The starting design was a 124-residue nanobody that lay with its CDR2 loop along a strand of the target, a dinitrogenase iron-molybdenum cofactor biosynthesis domain-containing protein from Spirochaetaceae.

Target sequence: MIIGIPVKEKGADPLIDERFGRCNYFCIIDDKEQITFLENSAKDQASGAGGQSVKLLADEDVDTIISPHIGPKAMDAIKLLNINVFSLGDSITVTQALKNIKAGKLELVDSEKKGLKRV

Starting nanobody: QVQLQESGGGLVQAGESLRLSCAASGGTSSLQVMGWFRQAPGKEREFVASIVLDINLKYAMDFVKGRFTISRDNSKNTLYLQMNSLKPEDTAVYYCAARDSTEYFDRKELYQYWGQGTQVTVSS

Predicted structure:
């Protein structure tokens, strides 16, 4: 499981950004639980920032997204790329979000249906 | 009452490897983060790497990325720093540190418990 999370800044335990397509960075947690950061080159696009952000994450082999909000065009791209999405719940930081997903406290947002089945 | 004991420092040649260990004892059940800092002569103590204990989440500074690996043993009371491809600029006293919260865990001022340090000297 390789997780992408929109964040406001780089750092050890960054604050999660509520703006998925307009965040400055994505925090990526690899399958060895190591943190890296990806600059969001899509954040200043006039349109389509959410969809382009999903493409940027998929290029980094992200298969799971944790985010408070994802727009419909970004969700279309997520479906096409078979990416799972979890809702953020009450989490404010990356560490909180990771503790909650490992504890089964985050809700899956139709990713299997959108990622694994055609509707 | 948490006590931290580093070991594994020494003198090595450039390009060689060392593995540092930090044994934690005392009231360790409240700990949430352990990490490594280093202090070169004439410089301030700087963050190297950390691990969030309950989720095994690892973060390391860019200047050691790919060369240093932080890890824990099965007991979760011993922290390691595997240091590969050592360079003379890695010469420093390395400190194990621990704390009971996760906010800003790369900030040395927020760590509650410190070891005495172990010297690493890398000659060219």
């Amino acid at each position: 499981m390789i997780i992408g999370i929109p964040v406001k800044e780089k750092g050890a335990d960054p604050l999660i950004d509520e703006r998925f397509g307009r965040c400055n960075y994505f925090c990526i947690i690899d399958d060895k639980e190591q943190i890296t950061f990806l600059e969001n080159s899509a954040k200043d696009q006039a349109s389509g920032a959410g969809g382009q952000s999903v493409k940027l994450l998929a290029d980094e082999d992200v298969d799971t997204i944790i985010s408070p909000h994802i727009g419909p065009k970004a969700m279309d791209a997520i479906k096409l790329l078979n990416i799972n999405v979890f809702s953020l719940g009450d989490s404010i930081t990356v560490t909180q979000a990771l503790k909650n997903i490992k504890a089964g406290k985050l809700e899956l947002v139709d990713s299997e249906k959108k990622g694994l089945k055609r509707v | 009452q948490v006590q931290l004991q580093e070991s594994g420092g020494g003198l090595v040649q450039a390009g060689e490897s060392l593995r540092l260990s930090c044994a934690a004892s005392g009231g360790t059940s409240s700990l949430q983060v352990m990490g490594w800092f280093r202090q070169a002569p004439g410089k301030e103590r700087e963050f190297v790497a950390s691990i969030v204990l309950d989720i095994n989440l690892k973060y390391a500074m860019d200047f050691v990325k790919g060369r240093f690996t932080i890890s824990r043993d099965n007991s979760k009371n011993t922290l390691y720093l595997q240091m590969n491809s050592l360079k003379p600029e890695d010469t420093a006293v390395y400190y194990c540190a621990a704390r009971d919260s996760t906010e800003y865990f790369d900030r040395k001022e927020l760590y509650q418990y410190w070891g005495q340090g172990t010297q690493v000297t890398v000659s060219s």

Binder Lys58 paired its backbone with target Glu33 and Ile35, hydrogen-bonded to the backbone of Lys32 and rested against Gln34. Nearby hydrophobic side chains covered the strand and parts of a helix and a loop, while polar groups met target Lys99. Numbering is sequential along each chain and follows no antibody scheme, and every mutation was in the binder. All structures and binding effects here were computed, and only experiment could confirm them.

## Round 1: Positions 55, 57 and 59

Ile55 was changed to Val, Leu57 to Ile and Tyr59 to Asn. On the target, Ile55 had touched Lys99 and Lys102; Leu57 had met Ile29, Ile35 and Leu98; and Tyr59 had covered Gly11, Ala12, Ile35 and Phe37. Given these mutations, the variant was expected to fall far short of the parent sequence in binding. It had no reliable pose, perhaps because smaller or reshaped side chains left hydrophobic surface uncovered.

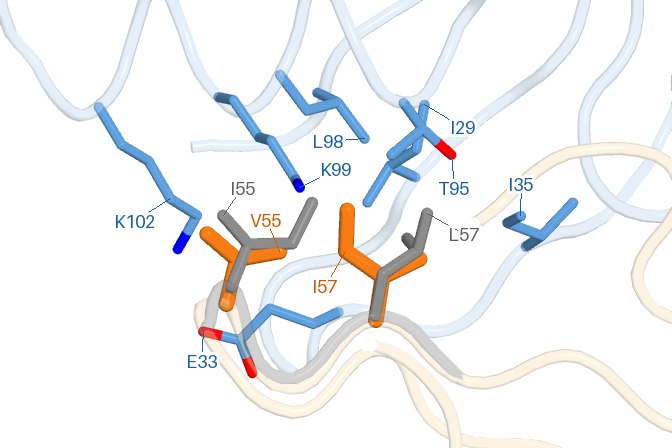
Leu57 to Ile and Ile55 to Val, overlaid on the parent pose near target Ile35, Leu98 and Lys99, with old side chains gray, new ones orange and target residues blue. The close-ups each come from a single predicted structure, whose polar contacts are dashed; the discussion ignores those that don't recur across predictions.

## Round 2: Position 110

Leu110, which had no steady target contact, was changed to Tyr. The variant was predicted to bind about as well and was not kept. Tyrosine also found no lasting partner, which probably explained the indifference.

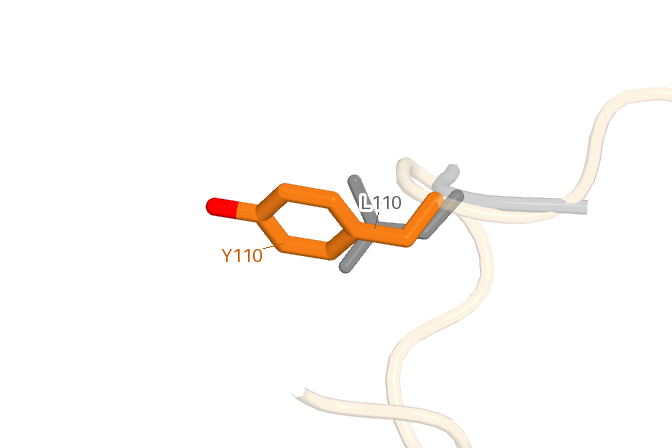
Leu110 to Tyr, with no target residue close enough to draw.

## Round 3: Positions 54, 102 and 106

Asp54 to Trp, Thr102 to Ala and Asp106 to Glu altered, respectively, a salt bridge with target Lys99 and contacts with Thr95 and Ala12. In silico, affinity fell sharply. The nanobody could not be placed confidently. Trading a charge pair for a bulky ring was a plausible cause, though not tested alone.

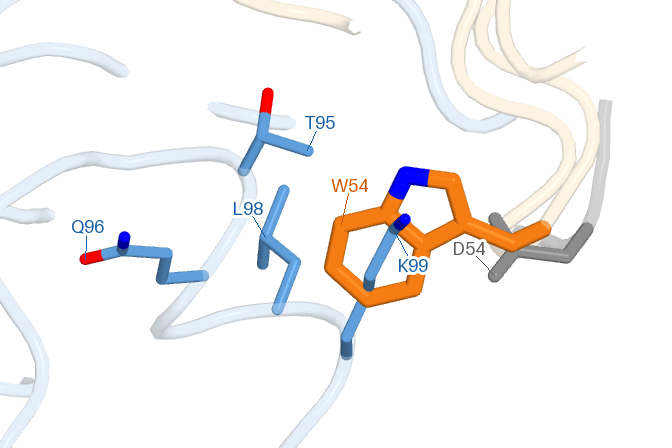
Asp54 to Trp, overlaid on the parent pose near target Thr95 and Lys99.

## Round 4: Positions 54, 57 and 59

Asp54, the partner of target Lys99, became Ser, while Leu57 and Tyr59, both against target Ile35, became Pro and Trp. This variant was expected to trail the parent sequence by a wide margin. No convincing complex emerged. Proline may have distorted the backbone beside the strand pairing, compounding the loss of charge.

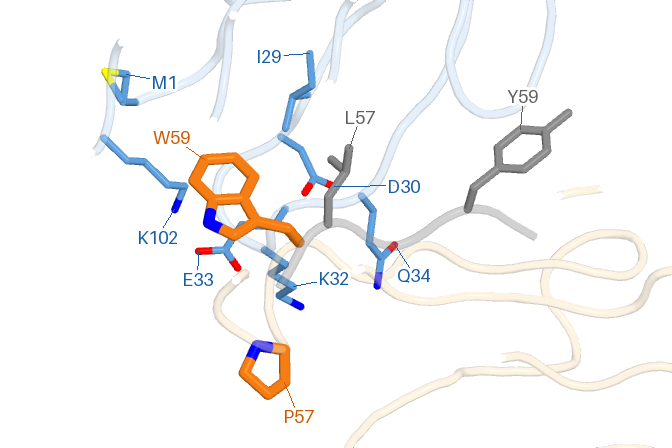
Tyr59 to Trp and Leu57 to Pro, overlaid on the parent pose near target Ile29, Glu33 and Gln34.

## Round 5: Positions 54, 102 and 105

Asp54 to Trp was combined with Thr102 to Lys and Phe105 to His. The old residues had met target Lys99, Thr95 and the loop pair Ala12 and Asp13, respectively. The variant was predicted to bind far worse. Its placement was uncertain, possibly because removing an acid and adding a base disfavored approach to Lys99.

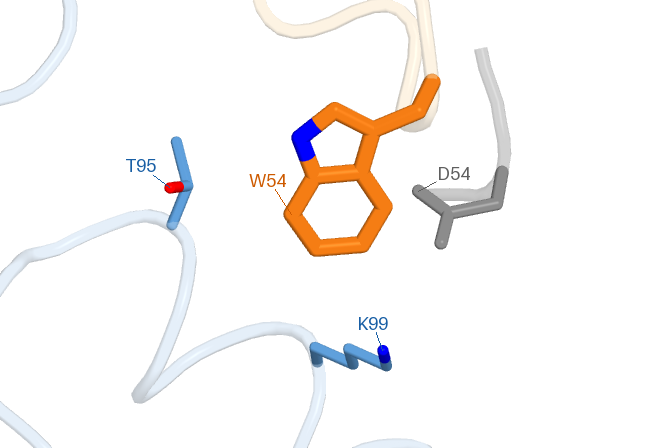
Asp54 to Trp, with target Thr95 and Lys99.

## Round 6: Position 57

Leu57, nestled against target Ile29, Ile35 and Leu98, was changed to Asn. This mutation alone greatly lowered computed affinity and left no dependable pose. Asparagine is close to leucine in size, so the likely cost was burying a polar amide among hydrocarbon side chains that offered no hydrogen bonds.

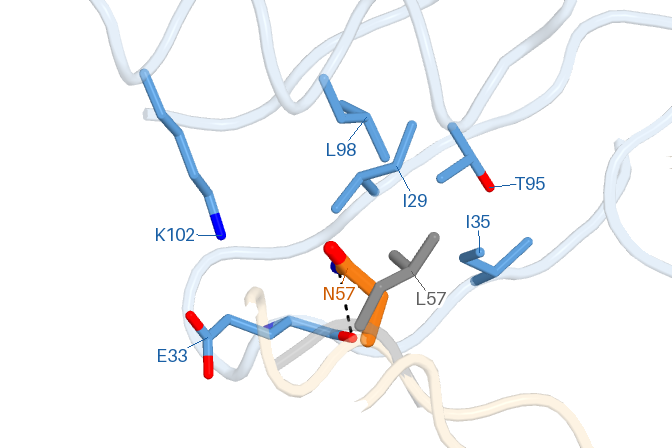
Leu57 to Asn, with target Ile29, Ile35 and Leu98.

## Round 7: Positions 54, 55 and 59

Asp54 to Arg and Ile55 to Lys replaced residues touching target Lys99, and Tyr59 to Arg replaced the ring against target Phe37. Binding was expected to fall far below that of the parent sequence. No clear binding mode remained, consistent with repulsion from the target's helix lysines and lost aromatic packing.

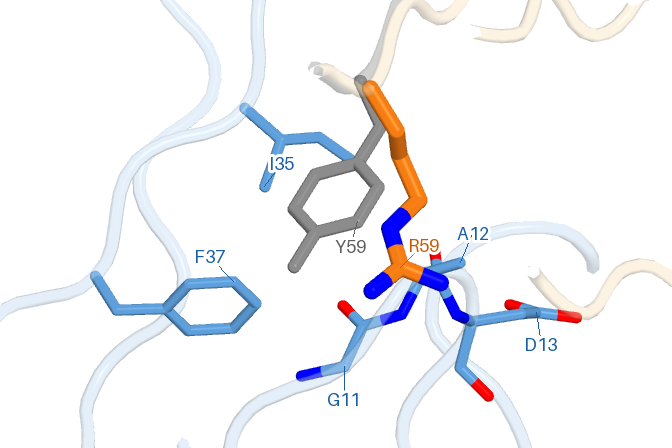
Tyr59 to Arg, overlaid on the parent pose near target Ala12, Ile35 and Phe37.

## Round 8: Positions 54, 59 and 106

Asp54, paired with target Lys99, became Asn, while Tyr59 and Asp106, both touching target Ala12, became Ile and Gly. The variant bound much worse in the model, with no trustworthy pose. The missing charge, the missing ring and a looser CDR3 could each have contributed.

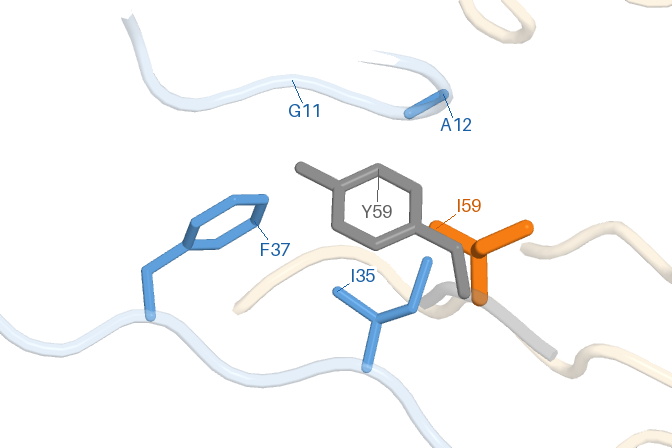
Tyr59 to Ile, overlaid on the parent pose near target Gly11, Ala12, Ile35 and Phe37.

## Round 9: Positions 52, 55 and 105

Val52, which grazed target Thr95 and Lys99, became Gly. Ile55 to Val and Phe105 to Arg changed residues lying on the target's helix and loop. In silico, affinity dropped steeply, and the pose was unresolved. Thinner nonpolar cover at both sites may have been responsible.

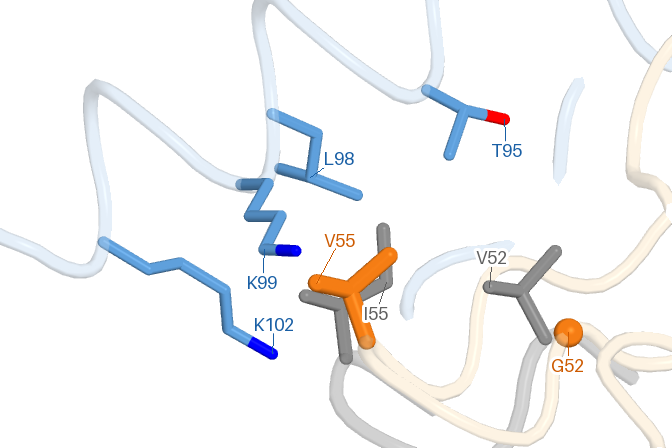
Ile55 to Val and Val52 to Gly, with target Thr95, Leu98, Lys99 and Lys102.

## Round 10: Positions 31, 100 and 112

Leu31 to Thr, Asp100 to Glu and Gln112 to Asp involved residues with no persistent target contact. Given these mutations, the variant was expected to surpass the parent sequence in binding, and all three were carried forward. The new residues made no steady contact either, so the contacts did not explain the gain.

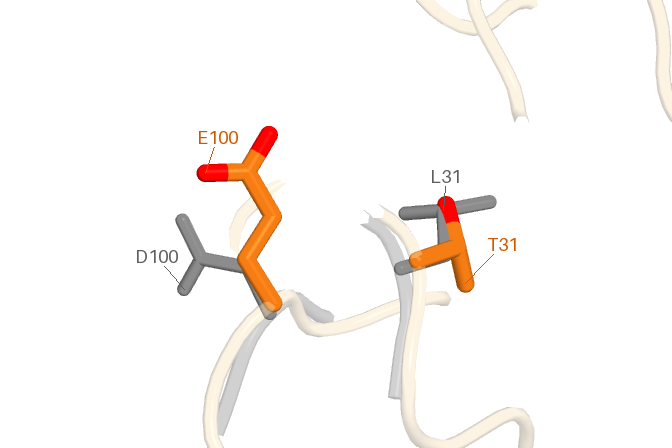
Leu31 to Thr and Asp100 to Glu, with no target residue near enough to show.

## Round 11: Positions 57, 59 and 105

Leu57 and Tyr59, both on target Ile35, became Val and Pro, and Phe105, on target Ala12 and Asp13, became Arg. The variant was predicted to bind far worse. It lacked a credible pose, perhaps because valine reached less far and proline disturbed the paired backbone.

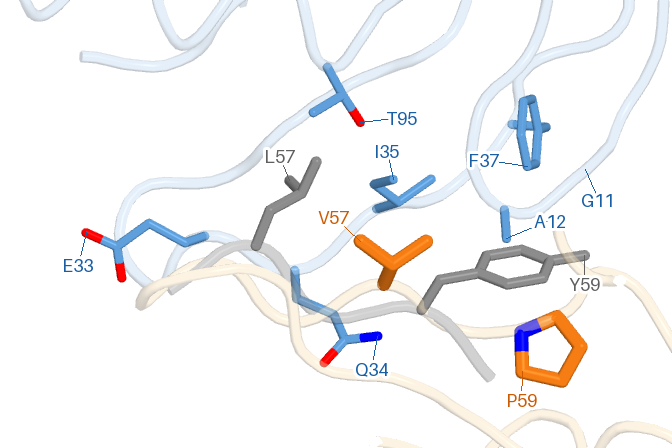
Leu57 to Val and Tyr59 to Pro, overlaid on the parent pose near target Ala12, Ile35 and Phe37.

## Round 12: Position 106

Asp106, resting against target Ala12, was changed to Met. In silico, the mutation lowered affinity. Methionine still touched Ala12, so the contacts gave no clear reason, although a short polar residue may have suited CDR3 better here.

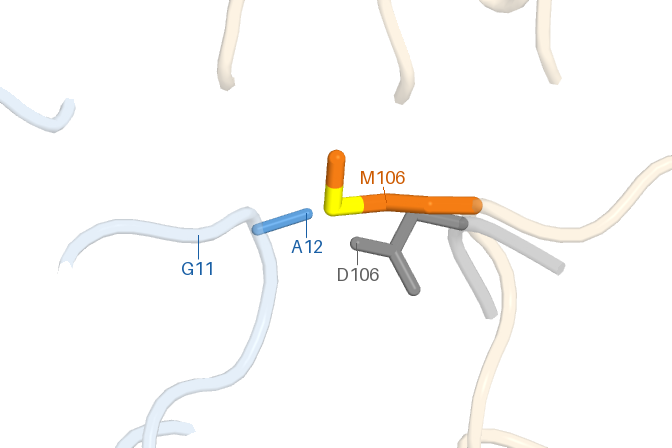
Asp106 to Met, with target Gly11 and Ala12.

## Round 13: Position 102

Thr102, which leaned on target Thr95, was changed to Ser. The variant was expected to outdo the parent sequence in binding, and replaced it. Serine exchanged that contact for a hydrogen bond to target Lys99. Losing the methyl group may have let the hydroxyl turn toward the lysine.

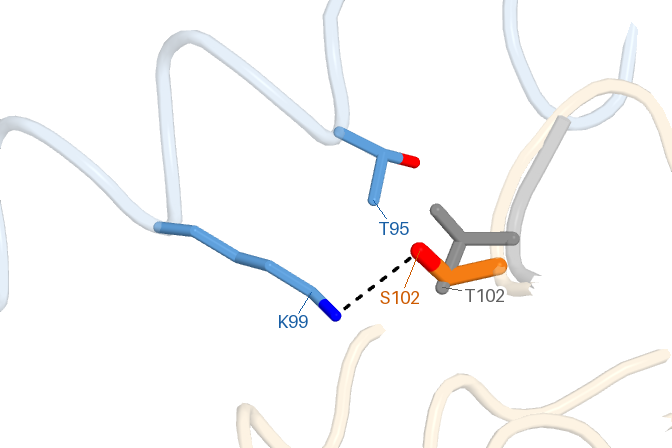
Thr102 to Ser, with target Thr95 and Lys99.

## Round 14: Position 32

Gln32 in CDR1, hydrogen-bonded to target Lys99, was changed to Asp. The variant was predicted to bind worse. Aspartate made no lasting contact, and a hydrogen bond between binder Asn56 and target Glu33 also disappeared. Despite its complementary charge, the side chain was probably too short to reach the lysine.

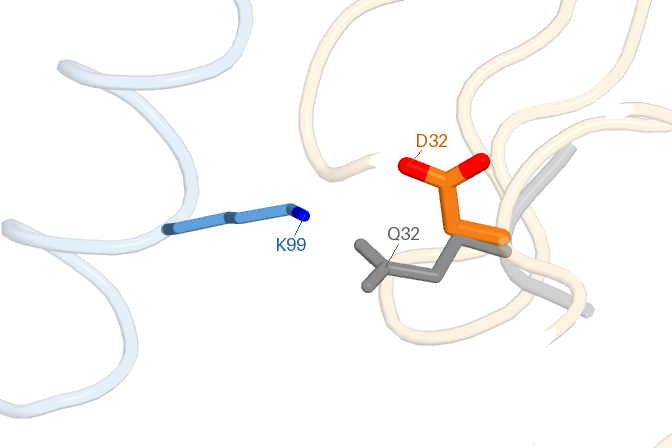
Gln32 to Asp, with target Lys99.

## Round 15: Positions 57, 59 and 105

Leu57 to Glu and Tyr59 to Asn replaced the side chains around target Ile35, and Phe105 to Ile replaced a ring on the target loop. Computed affinity fell heavily, with no settled pose. Polar groups again seemed ill suited to the hydrophobic patch.

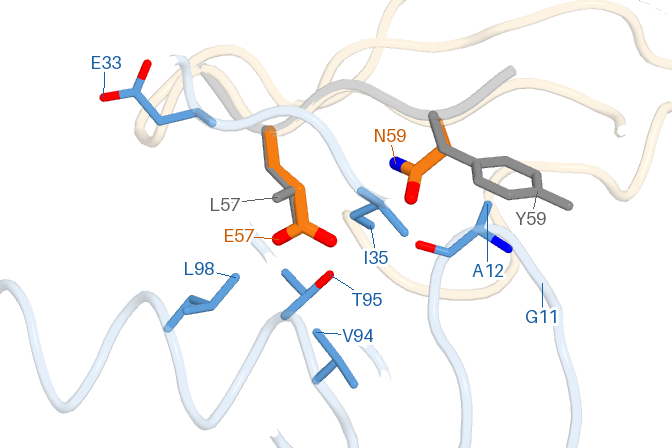
Leu57 to Glu and Tyr59 to Asn, overlaid on the parent pose near target Ala12, Ile35 and Leu98.

## Round 16: Positions 57, 59 and 103

Leu57 to Tyr and Tyr59 to Gln altered the same patch, while Glu103, which brushed target Asp13 and Gln96, became His. The variant was expected to fall far short of the parent sequence in binding. Its position was poorly defined, possibly reflecting crowding at 57 and lost packing at 59.

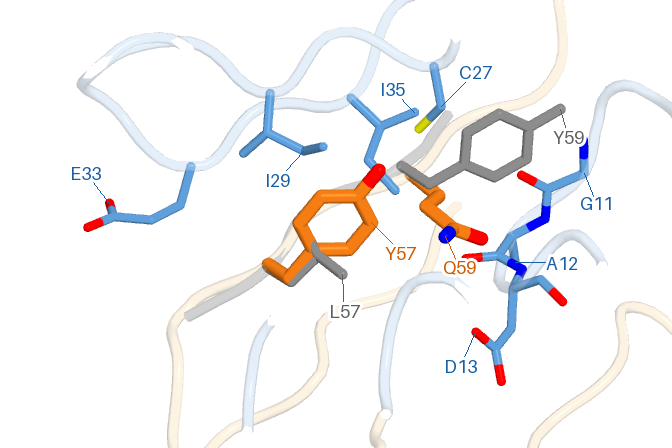
Leu57 to Tyr and Tyr59 to Gln, overlaid on the parent pose near target Ala12, Ile29 and Ile35.

## Round 17: Positions 102, 104 and 105

Ser102 was changed to Tyr, Tyr104 to Gly and Phe105 to Met. On the target, the serine had bonded to Lys99, the tyrosine had skimmed Asp13, and the phenylalanine had covered Ala12 and Asp13. The variant was predicted to bind better and was kept.

Tyr102 lay against target Thr95 and Lys99, Met105 preserved the loop contacts, and Gly104 had no steady partner. Binder Gln32 lost its hydrogen bond to Lys99. Broader packing on the helix may have outweighed that loss, but no single mutation could be credited.

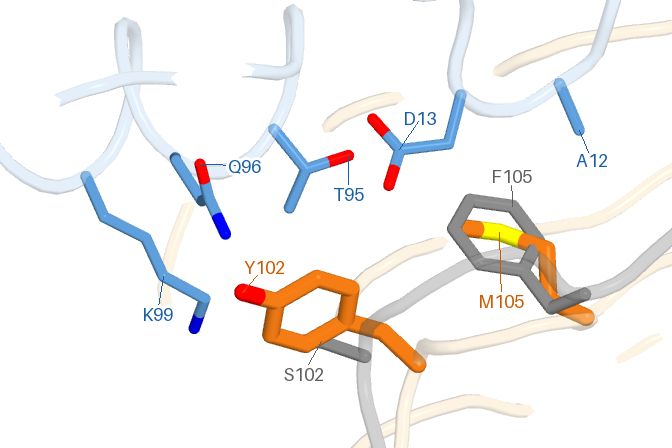
Ser102 to Tyr and Phe105 to Met, with target Ala12, Asp13, Thr95 and Lys99.

## What the predictions favored

The round 17 variant was the best overall, with a confidently modelled interface and far better predicted binding than the start. It carried Thr31, Glu100, Tyr102, Gly104, Met105 and Asp112.

Final nanobody: QVQLQESGGGLVQAGESLRLSCAASGGTSSTQVMGWFRQAPGKEREFVASIVLDINLKYAMDFVKGRFTISRDNSKNTLYLQMNSLKPEDTAVYYCAARESYEGMDRKELYDYWGQGTQVTVSS

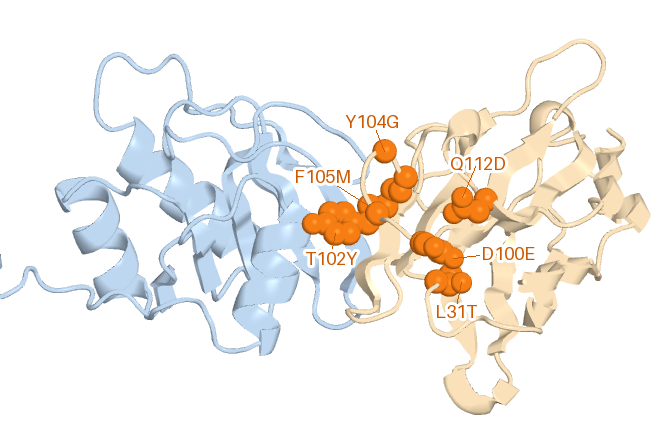
The final complex, with the target pale blue, the binder pale orange and side chains that differ from the start as orange spheres.

The predictions favored an intact CDR2: Lys58 paired with the target strand, an aliphatic Leu57 and aromatic Tyr59 around target Ile35, nonpolar Val52 and Ile55 against the helix, and an acidic Asp54 facing target Lys99. Only Leu57 was tested alone among these, so its case was the firmest. In the final model, binder Asn56 also hydrogen-bonded to target Glu33, and framework Asp62 formed a salt bridge with target Lys10.

CDR3 offered more freedom, accepting serine or tyrosine at 102 to engage Lys99 and a nonpolar phenylalanine or methionine at 105. The predictions argued against a polar residue at 57, aspartate at 32, methionine at 106, and combinations that stripped CDR2 of its acid or its hydrophobic fit.